Side-chain preferences of a minibinder directed at a KfrA domain protein

The target was a KfrA N-terminal DNA-binding domain-containing protein, of which the sequence used here may represent a single domain. The site lay in its C-terminal half, on helical segments and the loop between them. Every structure and every statement about binding below came from prediction, with nothing measured at the bench.

The target sequence was: MANSKDRFQKAIRESFDQLLANGEKKITKTKIIENAKFEDGSSVGKTTLYAKNAVTKDPIHATLIDELNEKIANLQKNNFNKKKTSIETNKELKLRIKELEDKNNQLLTQLVEMESSFENTAHRNDENQIQNLESQLYILAFLLNSQIVGRRYKELDIIIKTFEAKYHGKQVAKVAKEQIQKMKNEIECSKVISMKGSFKED

The starting design, a helical minibinder of 74 residues, was: SLSRAERRARLRPPDPEILRFKLEVIRAQRRYLREIAAGGGRASPALVRRFERELDRISRRNAGPREYLEELLQ

Here is the predicted structure of the unmutated complex.
Amino acid sequence: MANSKDRFQKAIRESFDQLLANGEKKITKTKIIENAKFEDGSSVGKTTLYAKNAVTKDPIHATLIDELNEKIANLQKNNFNKKKTSIETNKELKLRIKELEDKNNQLLTQLVEMESSFENTAHRNDENQIQNLESQLYILAFLLNSQIVGRRYKELDIIIKTFEAKYHGKQVAKVAKEQIQKMKNEIECSKVISMKGSFKED
Amino acid sequence: SLSRAERRARLRPPDPEILRFKLEVIRAQRRYLREIAAGGGRASPALVRRFERELDRISRRNAGPREYLEELLQ
């Protein structure tokens, strides 16, 4: 009867909605049938969904079966796409983390190597050696102030400002600023030194 | 009495003292960068505090050169 058919179809649709709301990862027609209840709390028949008209041999609930198949397929497709996207994003992030770590270590090594040449220079008091020392000190101080989040240090500011005042309009200042900009661009591409323990999404 | 420019000239520390100040700053920067690299490119709060204490110690030890350089910037 139409009322009996409607009653069954309602129970089936409500079962699917309930399983979905409960967070079931895999919903099958078997689970839907097993979970389905009529309003009085009784279970639906296990074979009722697939029942056929005795005369025409047509499935009585063909439209419902098609609806369930579509809903289940869409759920599986969405879960697959969500999982695939998450896996690919994770793989890409791991590769990016490795690239950034390598770049960051390379930049830090360059800064440390520049620092080592300062010690050798400082013992000579040569005018060119002093200029090289002050240029390298300036580059390092500027990068520390601009690339390490949180603090400006007056000792580094003094170094930065006195270099800029002493070498204003000089070639050594132009070269130092160009090197700073080059290294800032490399750091910005890696975004390792400016990060506070997390990567930002694209 | 002496002019401001003449007082500045008389207050200029010897070049080796100015150089010592700069060397102590760069050595602190080197240590800090090496420790950041050893920690995977991150500076812990403890590392930052240690660097700041070292800079404060350098500032106190080299007050003459630091004050001279600050005065030049005015």

Each mutant was made from, and compared with, the best design so far, here called the template. All mutations were in the binder, and all residues numbered above 100 belong to the target.

The first mutant had methionine in place of Leu33, a residue of helix 2 that rested against target Leu140 and Leu144. It ranked better and became the template. In a shifted pose, Met33 kept Leu144 and exchanged Leu140 for Ile148, which binder Tyr32 no longer touched. The longer, more flexible side chain may have been better able to reach the target loop.

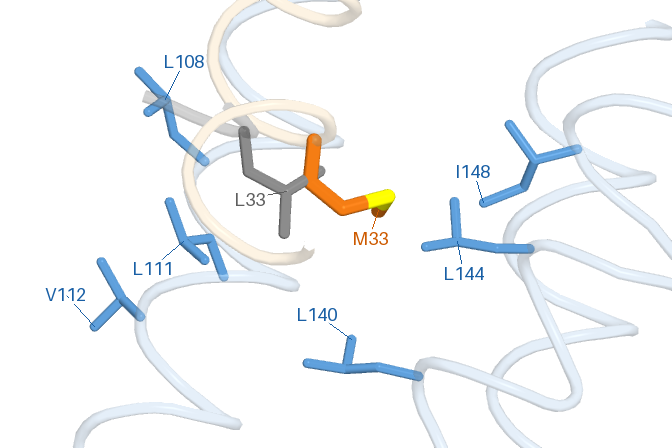
Methionine (orange) in place of Leu33 (gray), with target residues in blue, including Leu140, Leu144 and Ile148. In every panel, a dashed line is a polar contact in that particular model; the discussion ignores those that don't recur across predictions.

Three mutations were then combined: phenylalanine in place of Leu23, aspartate in place of Ser59 and lysine in place of Leu69. Leu23 had touched target Leu133, Ser59 had met Glu155, and Leu69 had lain against Ile158 and Thr162. Predicted binding was far weaker, and the binder could not be placed reliably. An acid beside Glu155 or a charge against Ile158 could have been responsible, although the effects were not separated.

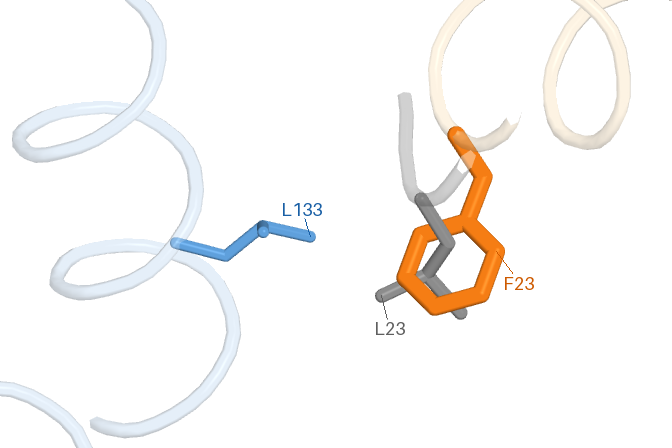
Phenylalanine in place of Leu23, overlaid on the template pose beside target Leu133.

Another mutant carried lysine in place of Leu23, proline in place of Glu52 and valine in place of Glu70. Leu23 and Glu70 had contacted target Leu133 and Ile158, respectively, while Glu52 had formed a salt bridge with Arg151 and a hydrogen bond with Tyr153. The set was predicted to destabilize the complex severely, and no dependable pose emerged. Proline was a plausible cause, since it would both remove the salt bridge and disturb helix 3.

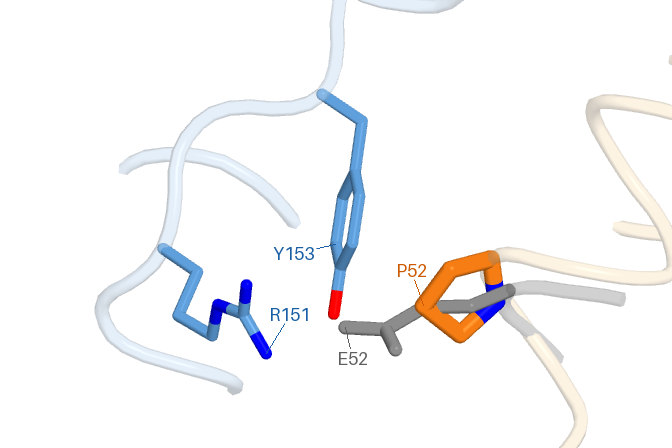
Proline in place of Glu52, overlaid on the template pose beside target Arg151 and Tyr153.

Tyrosine in place of Phe21 altered a helix 2 residue with no consistent target contact. This mutation was predicted to improve binding and was carried forward. Tyr21 only grazed target Glu155, but the pose moved, bringing binder Phe51 against Leu144 and costing Glu52 its hydrogen bond to Tyr153. These contacts did not clearly explain the gain.

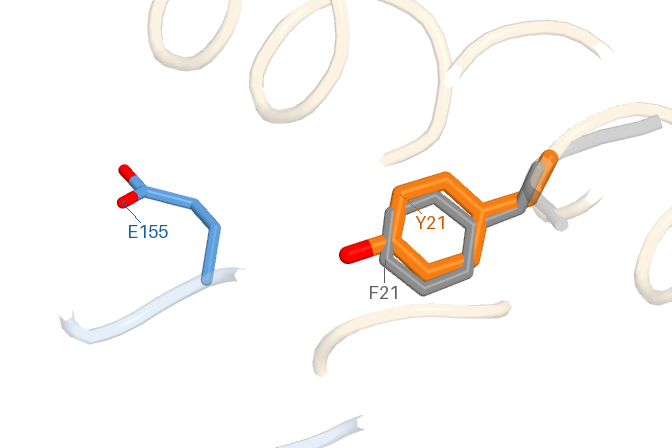
Tyrosine in place of Phe21, with target Glu155.

In helix 3, glutamate was put in place of Leu55, which had nestled among target Tyr153, Glu155 and Leu156. The change was predicted to be harmless but offered no advantage, so leucine stayed. Glu55 retained Tyr153 and formed a salt bridge with Arg151, while a shift in pose rearranged the contacts of helix 2. The new charge pair may have roughly repaid the lost nonpolar packing.

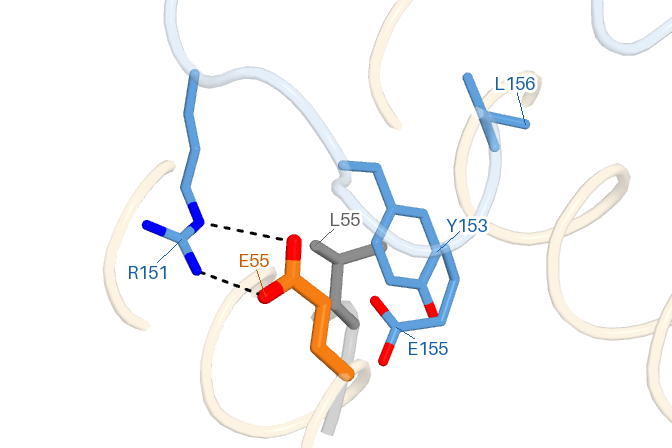
Glutamate in place of Leu55, with target Arg151, Tyr153, Glu155 and Leu156.

Leucine was next tried in place of Ile36, a helix 2 residue that only brushed target Ile148. The mutant ranked far worse. Leu36 found no lasting partner, and in the altered pose Tyr32 lost target Val149, Met33 lost Ile148 and Phe51 lost Leu144. The branching of isoleucine may have helped to seat this end of the helix against the loop, despite its slight direct contact.

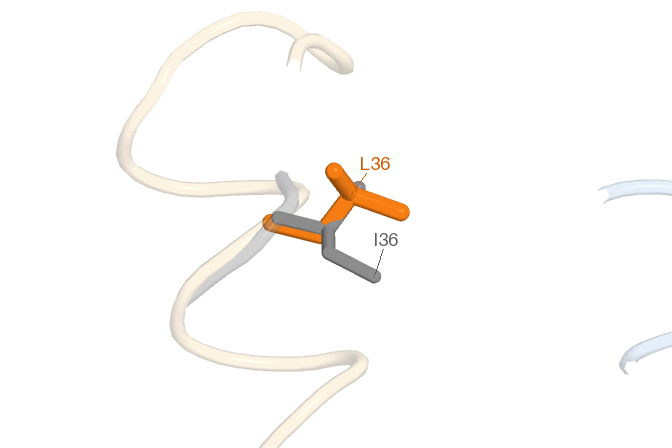
Leucine in place of Ile36, with no target residue near enough to be drawn.

A mutant confined to helix 2 had proline in place of Asp15, valine in place of Gln29 and glutamate in place of Arg30. Asp15 had skimmed target Phe118, Gln29 had lain on Leu140 and Leu144, and Arg30 had hydrogen-bonded to Asn104. Predicted binding was essentially unchanged, and the template was retained. Pro15 made no regular contact and Glu30 only marginal ones, but Val29 still met both leucines, which perhaps preserved what mattered most.

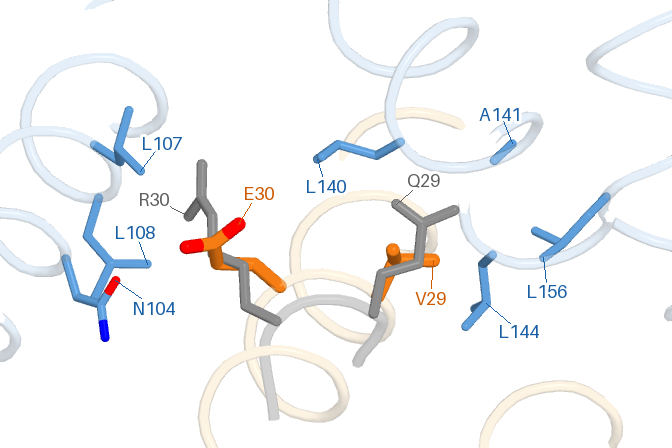
Valine in place of Gln29 and glutamate in place of Arg30, with target residues including Asn104, Leu140 and Leu144.

Glutamate in place of Arg30 was also combined with arginine in place of Leu23 and proline in place of Ile26. In the template, Arg30 met target Asn104, Leu23 touched Leu111, and Ile26 lay against Leu133 and Leu137. The combination was predicted to be very harmful and gave no trustworthy pose. Because Glu30 had been tolerated in other company, suspicion fell on the mid-helix proline and the charge at position 23.

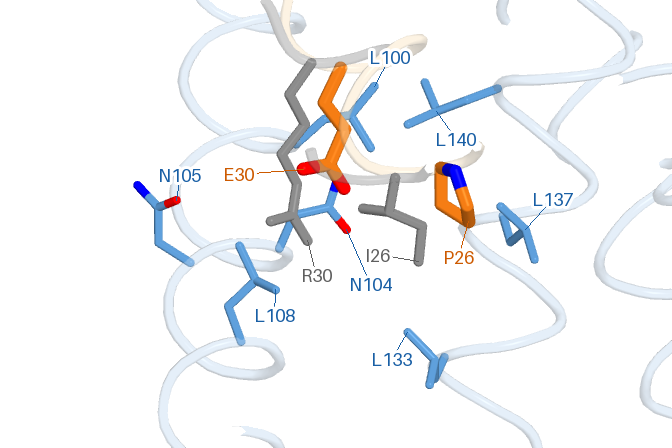
Proline in place of Ile26 and glutamate in place of Arg30, overlaid on the template pose near target Asn104, Leu133 and Leu137.

Leucine in place of Glu52 changed only the residue that paired with target Arg151 and leaned on Tyr153. It was predicted to impair binding greatly, leaving the binder's position uncertain. Since leucine suits a helix well, the likeliest cause was loss of the salt bridge, a loss shared by the earlier mutant with proline here.

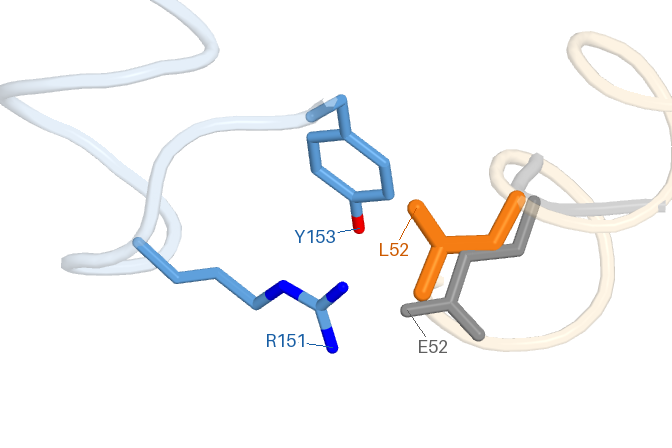
Leucine in place of Glu52, overlaid on the template pose beside target Arg151 and Tyr153.

In helix 4, tryptophan was introduced in place of Leu73, which had contacted target Lys161 and Thr162. Much weaker binding was predicted. Trp73 kept only Lys161, and binder Leu69 also parted from Thr162, suggesting that the large indole fitted this surface poorly.

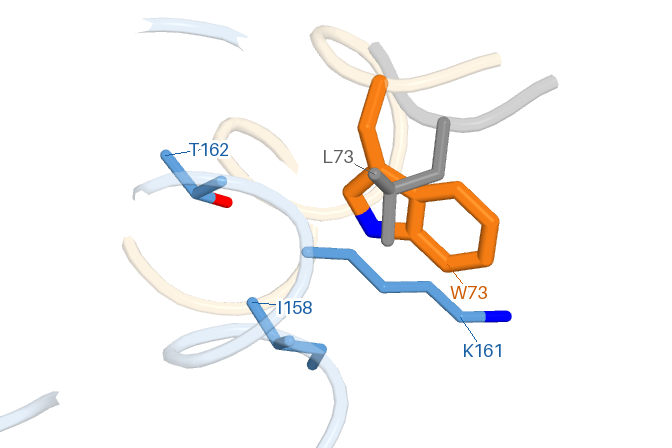
Tryptophan in place of Leu73, with target Ile158, Lys161 and Thr162.

A related mutant joined tryptophan in place of Leu73 with tyrosine in place of Asp15 and methionine in place of Leu69. Both leucines had touched target Thr162, Leu73 also reaching Lys161, and Asp15 had grazed Phe118. The mutant ranked far worse than the template. Tyr15 had no stable partner, and although Met69 and Trp73 preserved the helix 4 contacts, Tyr32 lost Leu144 and Val149 and Met33 lost Ile148. Tryptophan may again have been at fault, with its bulk accommodated at the expense of distant packing.

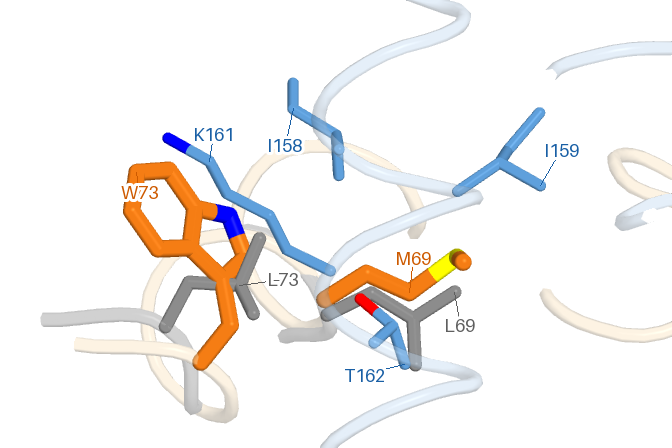
Tryptophan in place of Leu73 and methionine in place of Leu69, with target Ile158, Ile159, Lys161 and Thr162.

Leucine in place of Ile26 reshaped the helix 2 side chain facing target Leu133 and Leu137. The mutation was predicted to stabilize the complex and entered the template. Leu26 lay against Phe118 and Leu137, while binder Lys22 gained Leu133 and Val48 gained Arg151. Phe51 left Leu144, but binder Asp56 was no longer close to the like-charged Glu155. Better local fit and reduced repulsion may both have contributed.

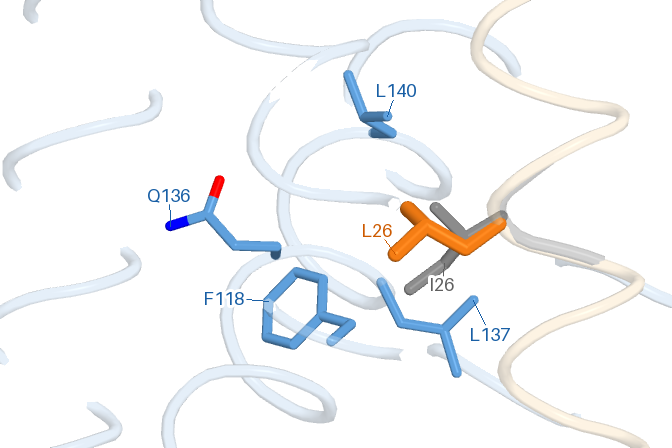
Leucine in place of Ile26, with target Phe118, Gln136, Leu137 and Leu140.

Phenylalanine was then put in place of each of Leu23, Leu26 and Leu69. The first two had shared target Phe118 and touched Leu133 and Leu137, respectively, and the third had met Thr162. Together the mutations were predicted to impair binding severely. Phe23 exchanged Leu133 for Glu119, Phe26 added Gln136 and Leu140, and Phe69 added Ile158, while Lys22 lost Leu133. The broader contacts did not account for the result, though the rings may have crowded the interface.

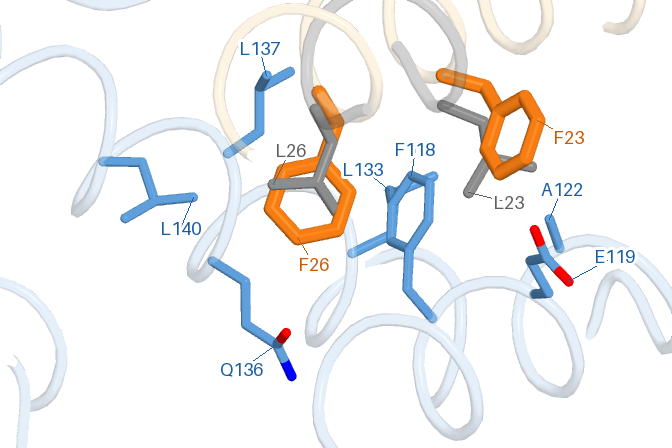
Phenylalanine in place of Leu23 and Leu26, with target residues including Phe118, Leu133, Leu137 and Leu140.

A further mutant had valine in place of Leu23, methionine in place of Tyr32 and glutamate in place of Asp56. Leu23 had touched target Phe118 and Leu133, Tyr32 had met Leu144 and hydrogen-bonded to Tyr153, and Asp56 had lacked a steady partner. Predicted binding was stronger, and all three mutations were kept. Val23 retained Leu133, Met32 retained Leu144, and Glu56 just reached Glu155. As the pose shifted, Gln29 gained a hydrogen bond to the Leu137 backbone and Phe51 returned to Leu144. Smaller side chains may have let helix 2 settle more closely, but no single mutation could be credited.

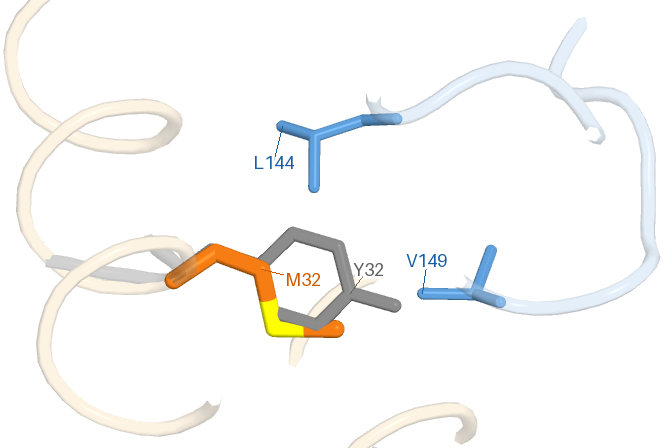
Methionine in place of Tyr32, with target Leu144 and Val149.

Leucine in place of Lys22 was tested alongside tryptophan in place of Met32 and phenylalanine in place of Leu55. Lys22 had formed a salt bridge with target Glu134 and lain along Leu137, Met32 had touched Leu144, and Leu55 had contacted Tyr153, Glu155 and Leu156. The prediction was a strongly destabilized complex with no well-defined arrangement. The missing charge pair, the added aromatic bulk or both could have been the cause.

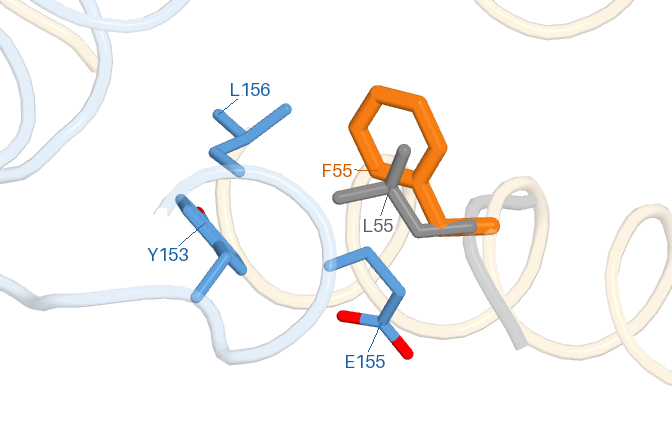
Phenylalanine in place of Leu55, overlaid on the template pose beside target Tyr153, Glu155 and Leu156.

Threonine in place of Val48 introduced a hydroxyl at a helix 3 position adjoining target Arg151. The mutant ranked about level with the template and was not adopted. Thr48 touched Val149 instead and made a backbone hydrogen bond with Tyr153, apparently an even exchange between residues of similar shape.

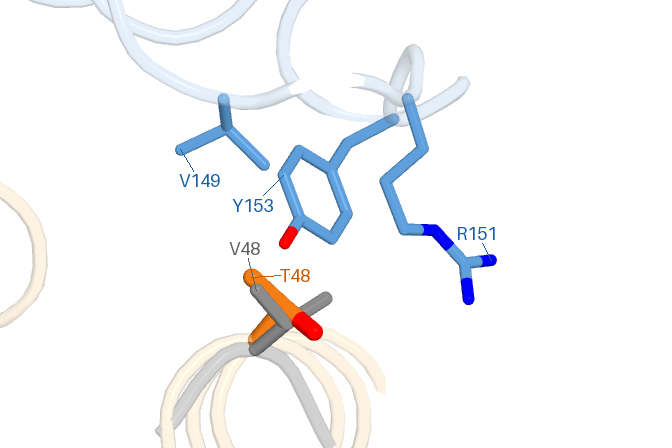
Threonine in place of Val48, with target Val149, Arg151 and Tyr153.

The best design overall carried Tyr21, Val23, Leu26, Met32, Met33 and Glu56, and it ranked far better than the starting design.

Its sequence was: SLSRAERRARLRPPDPEILRYKVEVLRAQRRMMREIAAGGGRASPALVRRFERELERISRRNAGPREYLEELLQ

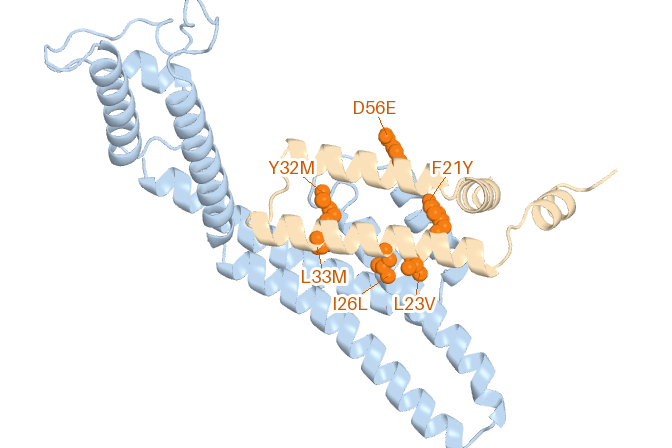
The whole final complex, with the target in pale blue, the binder in pale orange and side chains that differ from the start as orange spheres.

Taken together, the predictions favored mostly aliphatic side chains of moderate size along helix 2, facing the target's nonpolar strip from Leu133 to Ile148. Val23 and Leu26 covered one end, and Met32, Met33 and Ile36 the other. Between them Gln29 added a hydrogen bond, although valine had been tolerated there, and at the periphery tyrosine was preferred to phenylalanine at position 21. In helix 3, Phe51 and Leu55 covered target Tyr153 and Leu156, while in helix 4 Leu69, Glu70 and Leu73 met the surface around Ile158 and Thr162.

Of the salt bridges, that between Glu52 and target Arg151 had the clearest support, since Lys22, the partner of Glu134, was never changed alone. Positions 48 and 55 accepted polar residues that found new partners. The predictions disfavored leucine at positions 36 and 52 and tryptophan at position 73. With less certainty, because the mutations came in groups, they also argued against proline at positions 26 and 52, positive charge at positions 23 and 69, and several new aromatic rings at once on the binding face.